Side chains at the interface of a nanobody and MutT4

The starting design is a 115-residue nanobody, modelled with all three of its binding loops, the CDRs, resting against Mutator protein MutT4.

Target sequence: MNQVVRVGVAVIVMHDNKILLGERIGAHGANTWATPGGHLEFGETVEQCAVREVAEETGLTVTNIRKLDFTNDIFSAENKHYITLYVRAKYEGGEPVNKEPNKCLQWRWCDINNLPSPLFTSLKNYLTQGVLPTQD

Starting nanobody: QLQLVESGGGLVQAGGSMRLSCAASRNIDYYYMGWHRQAPGKQRELVAKIILDSTDYADSVKGRFTISRDNTKNTVYLQMNSLKVEDTAVYYCAAYNLLLLEIYWGQGTQVTVSS

In silico complex, binder last:
């Protein structure tokens, strides 16, 4: 069997009450909005992956990577399965540059109160997991 | 800042019904919305929660209470049926968004169920 479960890292980059989202193009998740991110490489820490992927895709520098939660994302139609690790990163200024135009149509700072539609399935799964953090 | 304003509370006889409303100052599509209650001398407890079309309820209210939302009005509702004296409490609307990692509370509305 050639089916494998892959590990992805998804990076929540916030500036004020806006989240950085990209409009995906290509075969997987086309025409949906997702955070920057990509595959965790062999030997790479999650923090290293987060910083690398944001830089490669947007040219932005981020710091202070905070691990949040993960999603178990099964894409049956595409025969793909990811564990996606969600992290939050501190935005250090600058404007995003679309550095991978064959994978992303545009990057946008999206108001968290008016997110674009539709969201990439993994991001929707993260937002709807049903477990609230401890308030105490 | 997201602001939440509850309404609809008051006095009701046991066995009666009441609907609470929670108006939000902004779009709530991707917020966990919930109703909590605090009876005198007790800790605040979750009563019902909703995210998108998924709902969940405390065992003490299952089958009697229904949470719903109207995102065009940025409003969440709690329909309370077959009310009991032990449902007497201050009811709070709450909103949580996993992107912000913050929780927002309304000021609460009193529900009093008399026998």
């Amino acid at each position: 069997m050639n089916q494998v479960v892959r590990v992805g890292v998804a990076v929540i980059v916030m500036h004020d009450n806006k989240i950085l989202l990209g409009e995906r193009i290509g075969a997987h998740g086309a025409n949906t909005w997702a955070t920057p991110g990509g595959h965790l490489e062999f030997g790479e820490t999650v923090e290293q992956c987060a910083v690398r992927e944001v830089a490669e895709e947007t040219g932005l520098t981020v710091t202070n990577i905070r691990k949040l939660d993960f999603t178990n994302d099964i894409f049956s139609a595409e025969n793909k399965h990811y564990i996606t690790l969600y992290v939050r990163a501190k935005y250090e200024g600058g404007e995003p540059v679309n550095k991978e135009p064959n994978k992303c149509l545009q990057w946008r700072w999206c108001d968290i109160n008016n997110l674009p539609s539709p969201l990439f399935t993994s991001l929707k799964n993260y937002l709807t997991q049903g477990v609230l953090p401890t308030q105490d | 800042q997201l602001q939440l304003v509850e309404s609809g509370g008051g006095l009701v006889q046991a066995g009666g019904s009441m609907r609470l409303s929670c108006a939000a100052s902004r779009n709530i599509d991707y917020y966990y919305m919930g109703w909590h209650r605090q009876a005198p001398g007790k800790q605040r407890e979750l009563v019902a929660k909703i995210i998108l079309d998924s709902t969940d309820y405390a065992d003490s209210v299952k089958g009697r209470f229904t949470i719903s939302r109207d995102n065009t009005k940025n409003t969440v509702y709690l329909q309370m049926n077959s009310l009991k004296v032990e449902d007497t409490a201050v009811y709070y609307c709450a909103a949580y968004n996993l992107l912000l990692l913050e929780i927002y509370w309304g000021q609460g509305t009193q529900v009093t169920v008399s026998s």

Residues are numbered sequentially along each chain, not by an antibody scheme. The nanobody's CDR1 stretches from target Asn113 to target Leu132, and CDR2 leans on target Thr128 in a helix. CDR3 meets Tyr126 and Leu127 of that helix, along with target Ile12, Ile19, Ile112 and the loop around Pro133. All structures here, and all verdicts on whether binding rises, falls or holds, are computed rather than measured. Each variant is built on the best design so far, called the reference, and compared with it.

1. The first variant changes binder tyrosine 30 to glutamate in CDR1, where the tyrosine lies against target Leu115, Leu119 and Leu127. After this substitution, the binder is predicted to bind more loosely. Its pose is too uncertain to assign new contacts, but a charged carboxylate is probably a poor partner for a patch of leucines.

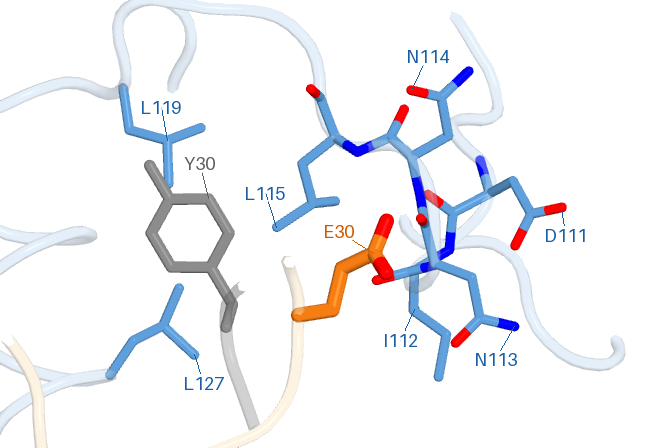
Tyrosine 30 to glutamate, overlaid on the reference pose, with the old side chain gray, the new one orange and target residues, including Leu115, Leu119 and Leu127, blue. Only one of the repeated predictions is pictured each time, with dashes for its possible hydrogen bonds; the description keeps to bonds found in a majority of the models.

2. Binder isoleucine 51 to tryptophan enlarges a CDR2 residue that touches target Thr128. In terms of predicted binding, this is a step backward from the reference. The variant cannot be placed reliably on the target. One possibility is that the bulky indole does not fit beside the helix.

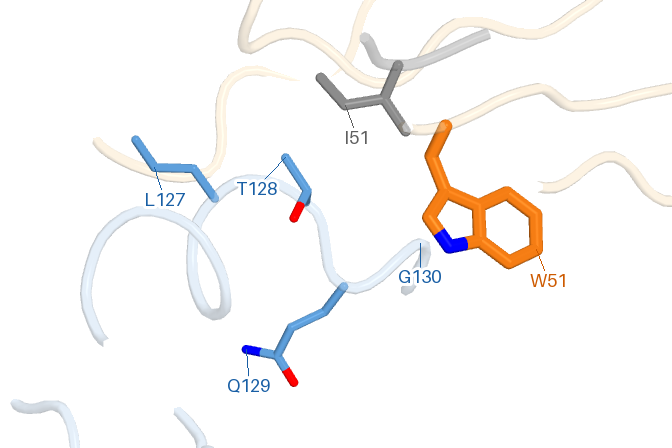
Isoleucine 51 to tryptophan, beside target Leu127, Thr128, Gln129 and Gly130.

3. Next is binder leucine 99 to lysine in CDR3. The leucine nestles among target Ile12, Ile19, Ile112 and Leu127, while its backbone hydrogen bonds to target Arg88. The modelled interaction loses a great deal of strength against the reference, and no dependable pose emerges. The likely cost is stripping water from a charged amine to put it among hydrocarbon side chains.

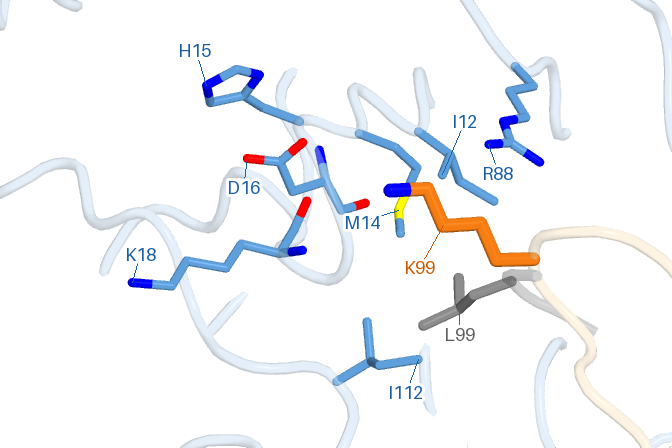
Leucine 99 to lysine, overlaid on the reference pose near target Ile12, Met14, Arg88 and Ile112.

4. Binder tyrosine 32 to glutamine replaces a CDR1 ring that lies along target Thr128, Gln129, Gly130 and Leu132 and hydrogen bonds to the backbone of Thr128 and Gly130. The substitution is predicted to leave an equally good binder. Glutamine keeps the bond to Gly130 and touches Gly130 and Leu132, while binder His36 gains contact with target Leu132 and Thr134. The ring appears dispensable, although the reference stays as it is.

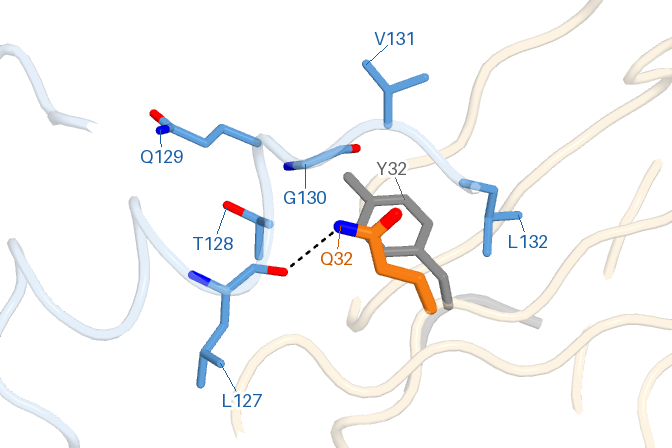
Tyrosine 32 to glutamine, with the target stretch from Leu127 to Leu132.

5. This variant pairs the same tyrosine 32 to glutamine with binder asparagine 27 to histidine, at a CDR1 position resting on target Asn113. The binder bearing both is expected to engage the target about as tightly as the reference does. The histidine only grazes Asn113, and the glutamine again bonds to the target's Gly130 backbone and touches Leu132. Close packing at position 27 seems to matter little here, and neither substitution is kept.

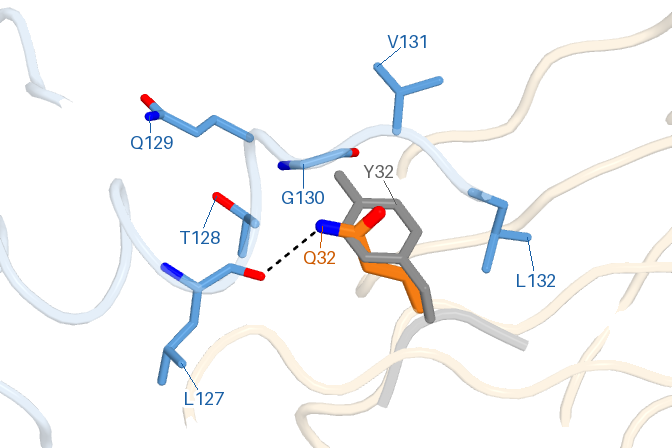
Tyrosine 32 to glutamine in the paired variant, near target Thr128, Gly130 and Leu132.

6. Binder leucine 98 to methionine alters a CDR3 residue that sits against target Tyr126 and Leu127, with a backbone hydrogen bond to Tyr126. Placed in the reference, this substitution seems favorable to predicted binding. Methionine preserves those contacts and also reaches target Gly130, perhaps because a longer, unbranched chain follows the end of the helix more easily. This variant becomes the reference.

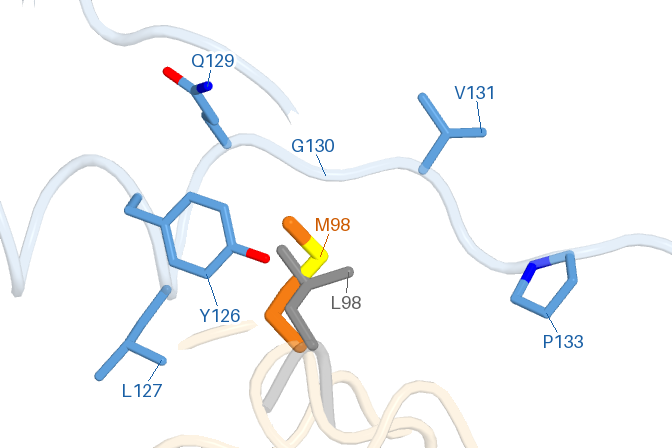
Leucine 98 to methionine, beside target Tyr126, Leu127 and Gly130.

7. Two binder substitutions come together: tyrosine 31 to valine in CDR1 and tyrosine 96 to glycine in CDR3. Tyr31 touches and hydrogen bonds to target Asn113, and Tyr96 covers target Leu132 and Pro133. After both changes, the binder is predicted to bind far more loosely, and its position is uncertain. Valine cannot make a side-chain hydrogen bond, and glycine offers little surface and may loosen the loop. Either or both could be responsible.

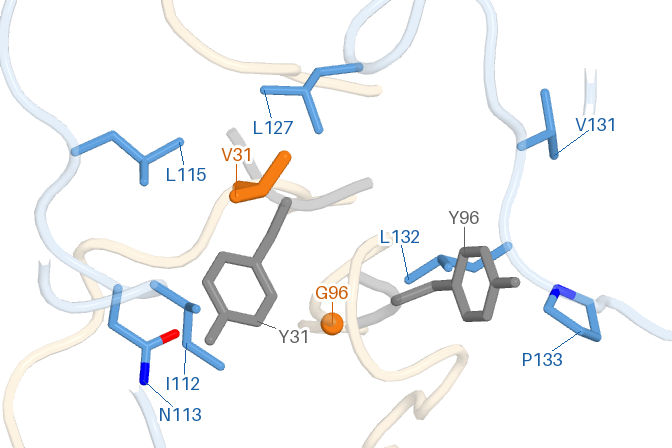
Tyrosine 31 to valine and tyrosine 96 to glycine, with target Asn113, Leu132 and Pro133.

8. Binder arginine 26 to histidine changes another CDR1 neighbor of target Asn113. For computed binding, it is neither a gain nor a loss relative to the reference. Histidine still meets Asn113, and binder Ile103 picks up a contact with target Asp136. Arginine's length and charge appear unnecessary, but the substitution is not carried forward.

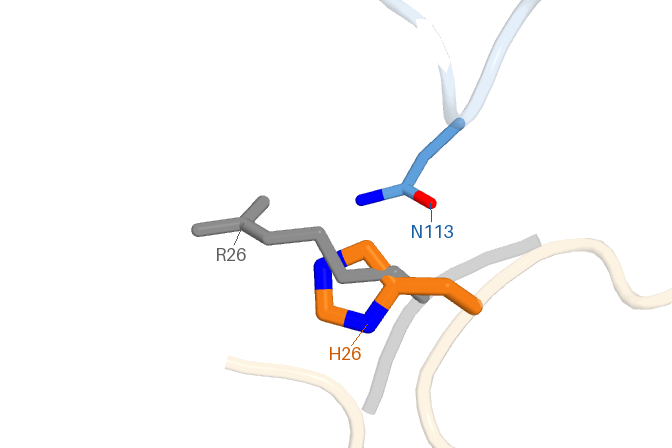
Arginine 26 to histidine, next to target Asn113.

9. Binder tyrosine 30 to leucine puts a smaller, nonpolar side chain where the ring spans target Leu115, Leu119 and Leu127. The predicted interaction loses strength against the reference. Leucine merely brushes Leu119 and Leu127, while binder Tyr32 stops packing against target Thr128 and binder Lys49 parts from target Leu132. Together with the glutamate result, this suggests that the patch needs reach and breadth as well as nonpolar character.

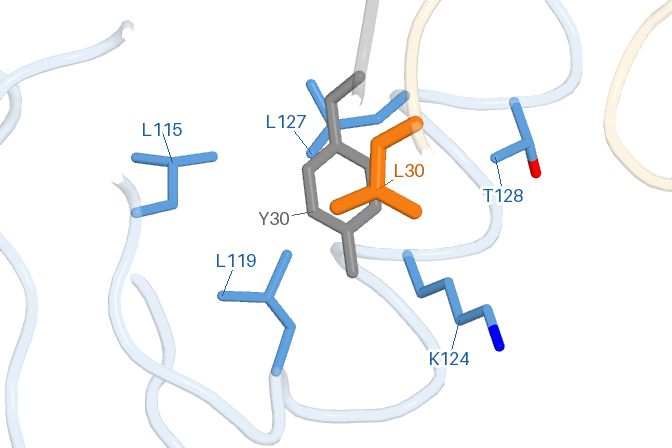
Tyrosine 30 to leucine, facing target Leu115, Leu119 and Leu127.

10. Binder lysine 49 to serine shortens a CDR2 residue in contact with target Leu132. The substitution leaves the nanobody a stronger predicted binder. Serine still touches Leu132, which now also meets binder Leu46 and Ala94, and binder Tyr32 reaches target Val131. Removing a long, charged chain plausibly lets this nonpolar part of the target loop settle closer. Ser49 joins Met98 in the reference.

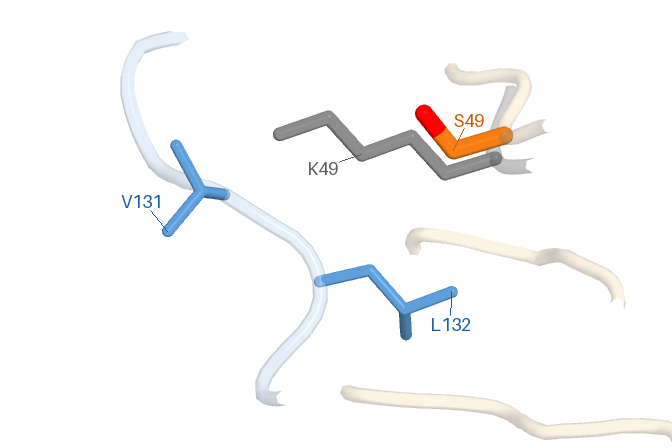
Lysine 49 to serine, beside target Val131 and Leu132.

11. Next comes binder tyrosine 32 to aspartate. The tyrosine now contacts target Thr128, Gly130, Val131 and Leu132, and still bonds to the backbone of Thr128 and Gly130. The binder bearing aspartate is expected to engage the target much less tightly than the reference does, and no trustworthy pose is available. Since neutral glutamine is tolerated in an earlier reference, the likely problem is a short, negatively charged group near backbone carbonyls and nonpolar side chains.

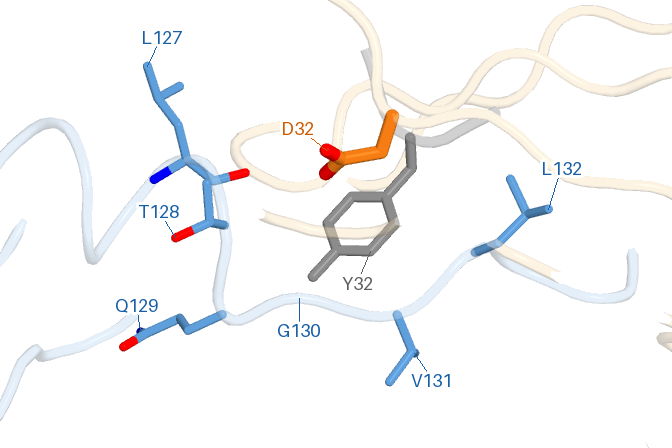
Tyrosine 32 to aspartate, overlaid on the reference pose near target Thr128, Gly130, Val131 and Leu132.

12. Binder isoleucine 103 to tryptophan adds bulk where CDR3 touches target Pro133. In the reference, this substitution seems inconsequential for predicted binding. Tryptophan keeps the proline contact, and binder Tyr30 and Tyr96 gain contact with target Thr128 and Leu132, respectively. However, binder Tyr32 loses its packing against target Gly130 and Val131, as does binder His36 against Leu132. These shifts may cancel out, and isoleucine stays.

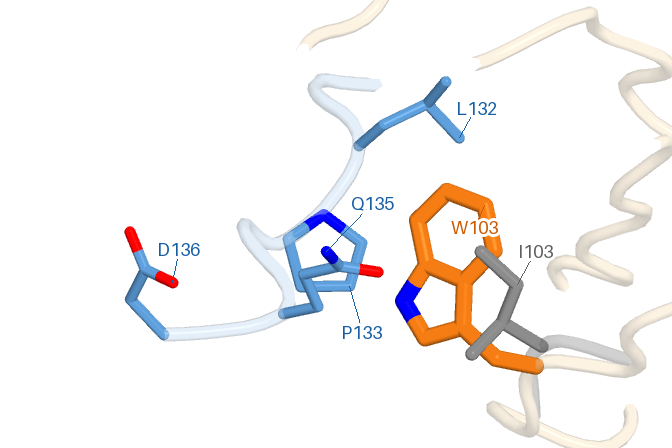
Isoleucine 103 to tryptophan, with target Leu132, Pro133, Gln135 and Asp136.

13. Binder leucine 52 to tryptophan enlarges the other CDR2 residue resting on target Thr128. After this substitution, the binder is predicted to bind more loosely. The indole touches both Thr128 and Lys124 on the target helix, but binder Leu46 and Ala94 lose target Leu132. Extra bulk at the helix may shift the nanobody enough to spoil packing elsewhere.

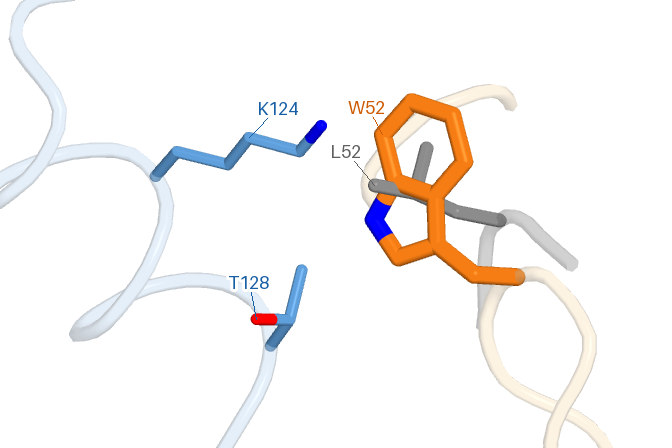
Leucine 52 to tryptophan, against target Lys124 and Thr128.

14. This variant combines binder tyrosine 32 to leucine with asparagine 97 to serine. The tyrosine hydrogen bonds to the target backbone and lies against Thr128, Gly130, Val131 and Leu132, whereas the CDR3 asparagine hardly reaches target Ile112. In terms of predicted binding, the pair is an improvement over the reference. Leucine gives up the hydrogen bonds and Thr128 but keeps the remaining packing, and serine stays marginal at Ile112. Binder Leu99 gains target Met14 and binder Leu100 gains target Asn17, while binder Ser49 loses Leu132. CDR3 may be seated better, though neither substitution can be credited alone. Both enter the reference.

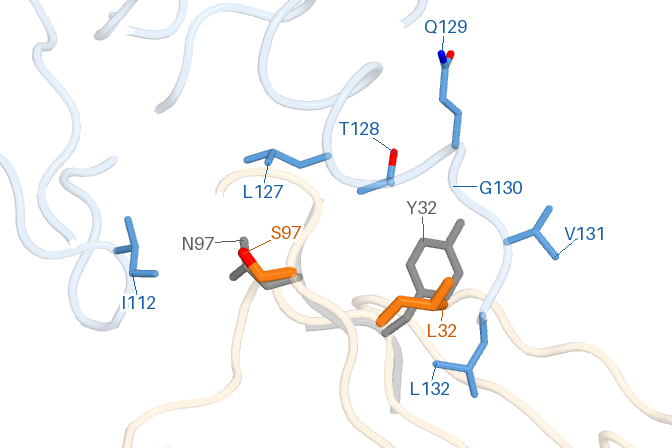
Tyrosine 32 to leucine and asparagine 97 to serine, with target Ile112, Gly130, Val131 and Leu132.

15. Binder arginine 26 to glutamate reverses the charge of a side chain touching target Asn113. The modelled interaction keeps about the strength of the reference. Glutamate maintains the contact, although binder Asn27 loses a backbone hydrogen bond to Asn113 and binder Leu100 loses target Asn17. As with histidine, charge seems unimportant at this position, and arginine is retained.

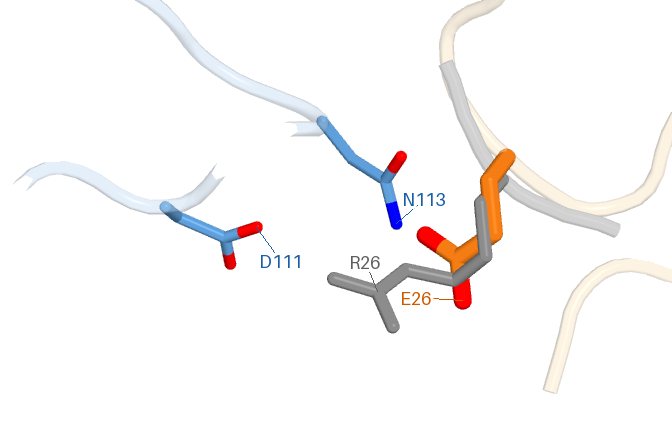
Arginine 26 to glutamate, near target Asp111 and Asn113.

16. Binder methionine 98 to lysine introduces a charge where methionine lies against target Tyr126, Leu127 and Gly130, its backbone bonded to Tyr126. The substitution is predicted to leave an equally good binder. Lysine keeps that bond and the packing with Tyr126 and Leu127, adding a salt bridge to target Asp69 and hydrogen bonds to the target backbone at Tyr126 and Gln129. Neither it nor binder Leu32 now packs against Gly130, while binder Ser49 regains target Leu132. The new polar partners may only just repay the cost of taking the amine out of water. Methionine stays.

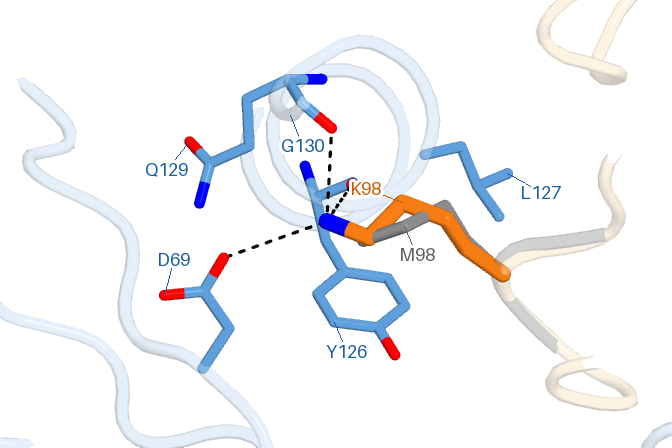
Methionine 98 to lysine, with target Asp69, Tyr126, Leu127 and Gln129.

The best design overall is variant 14, which carries tyrosine 32 to leucine, lysine 49 to serine, asparagine 97 to serine and leucine 98 to methionine. It is predicted to bind far better than the start, and its interface is modelled with confidence.

Final nanobody: QLQLVESGGGLVQAGGSMRLSCAASRNIDYYLMGWHRQAPGKQRELVASIILDSTDYADSVKGRFTISRDNTKNTVYLQMNSLKVEDTAVYYCAAYSMLLLEIYWGQGTQVTVSS

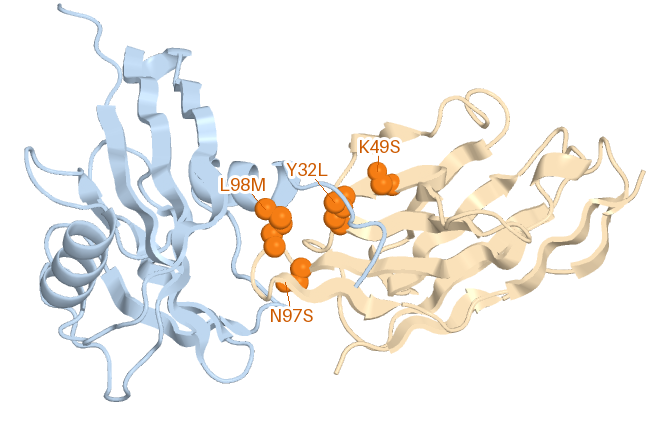
The final complex, with the target pale blue, the binder pale orange and the side chains that differ from the start as orange spheres.

The predictions favor a binder that covers MutT4's nonpolar surfaces with closely fitting side chains. That means leucine at binder position 99 for the cluster around target Ile12, Ile19 and Ile112, and a broad ring at 30 for target Leu115, Leu119 and Leu127. At binder position 98, a long, unbranched chain suits the surface by target Tyr126. The loop around target Leu132 favors a small residue at binder position 49 and an uncharged one at 32, with leucine there doing best in the company of Ser97. Binder framework residues His36, Leu46 and Trp105 also meet that loop, though their roles are untested, and binder Tyr31 and Tyr96 are best kept, since losing them together is costly.

Binder positions 26, 27 and 103 accept the substitutions tried without predicted benefit. The predictions argue against tryptophan at 51 or 52, acidic residues at 30 or 32, and lysine at 99. Within the nonpolar core of this interface, a charge appears tolerable only where it can reach polar partners, as lysine does at 98.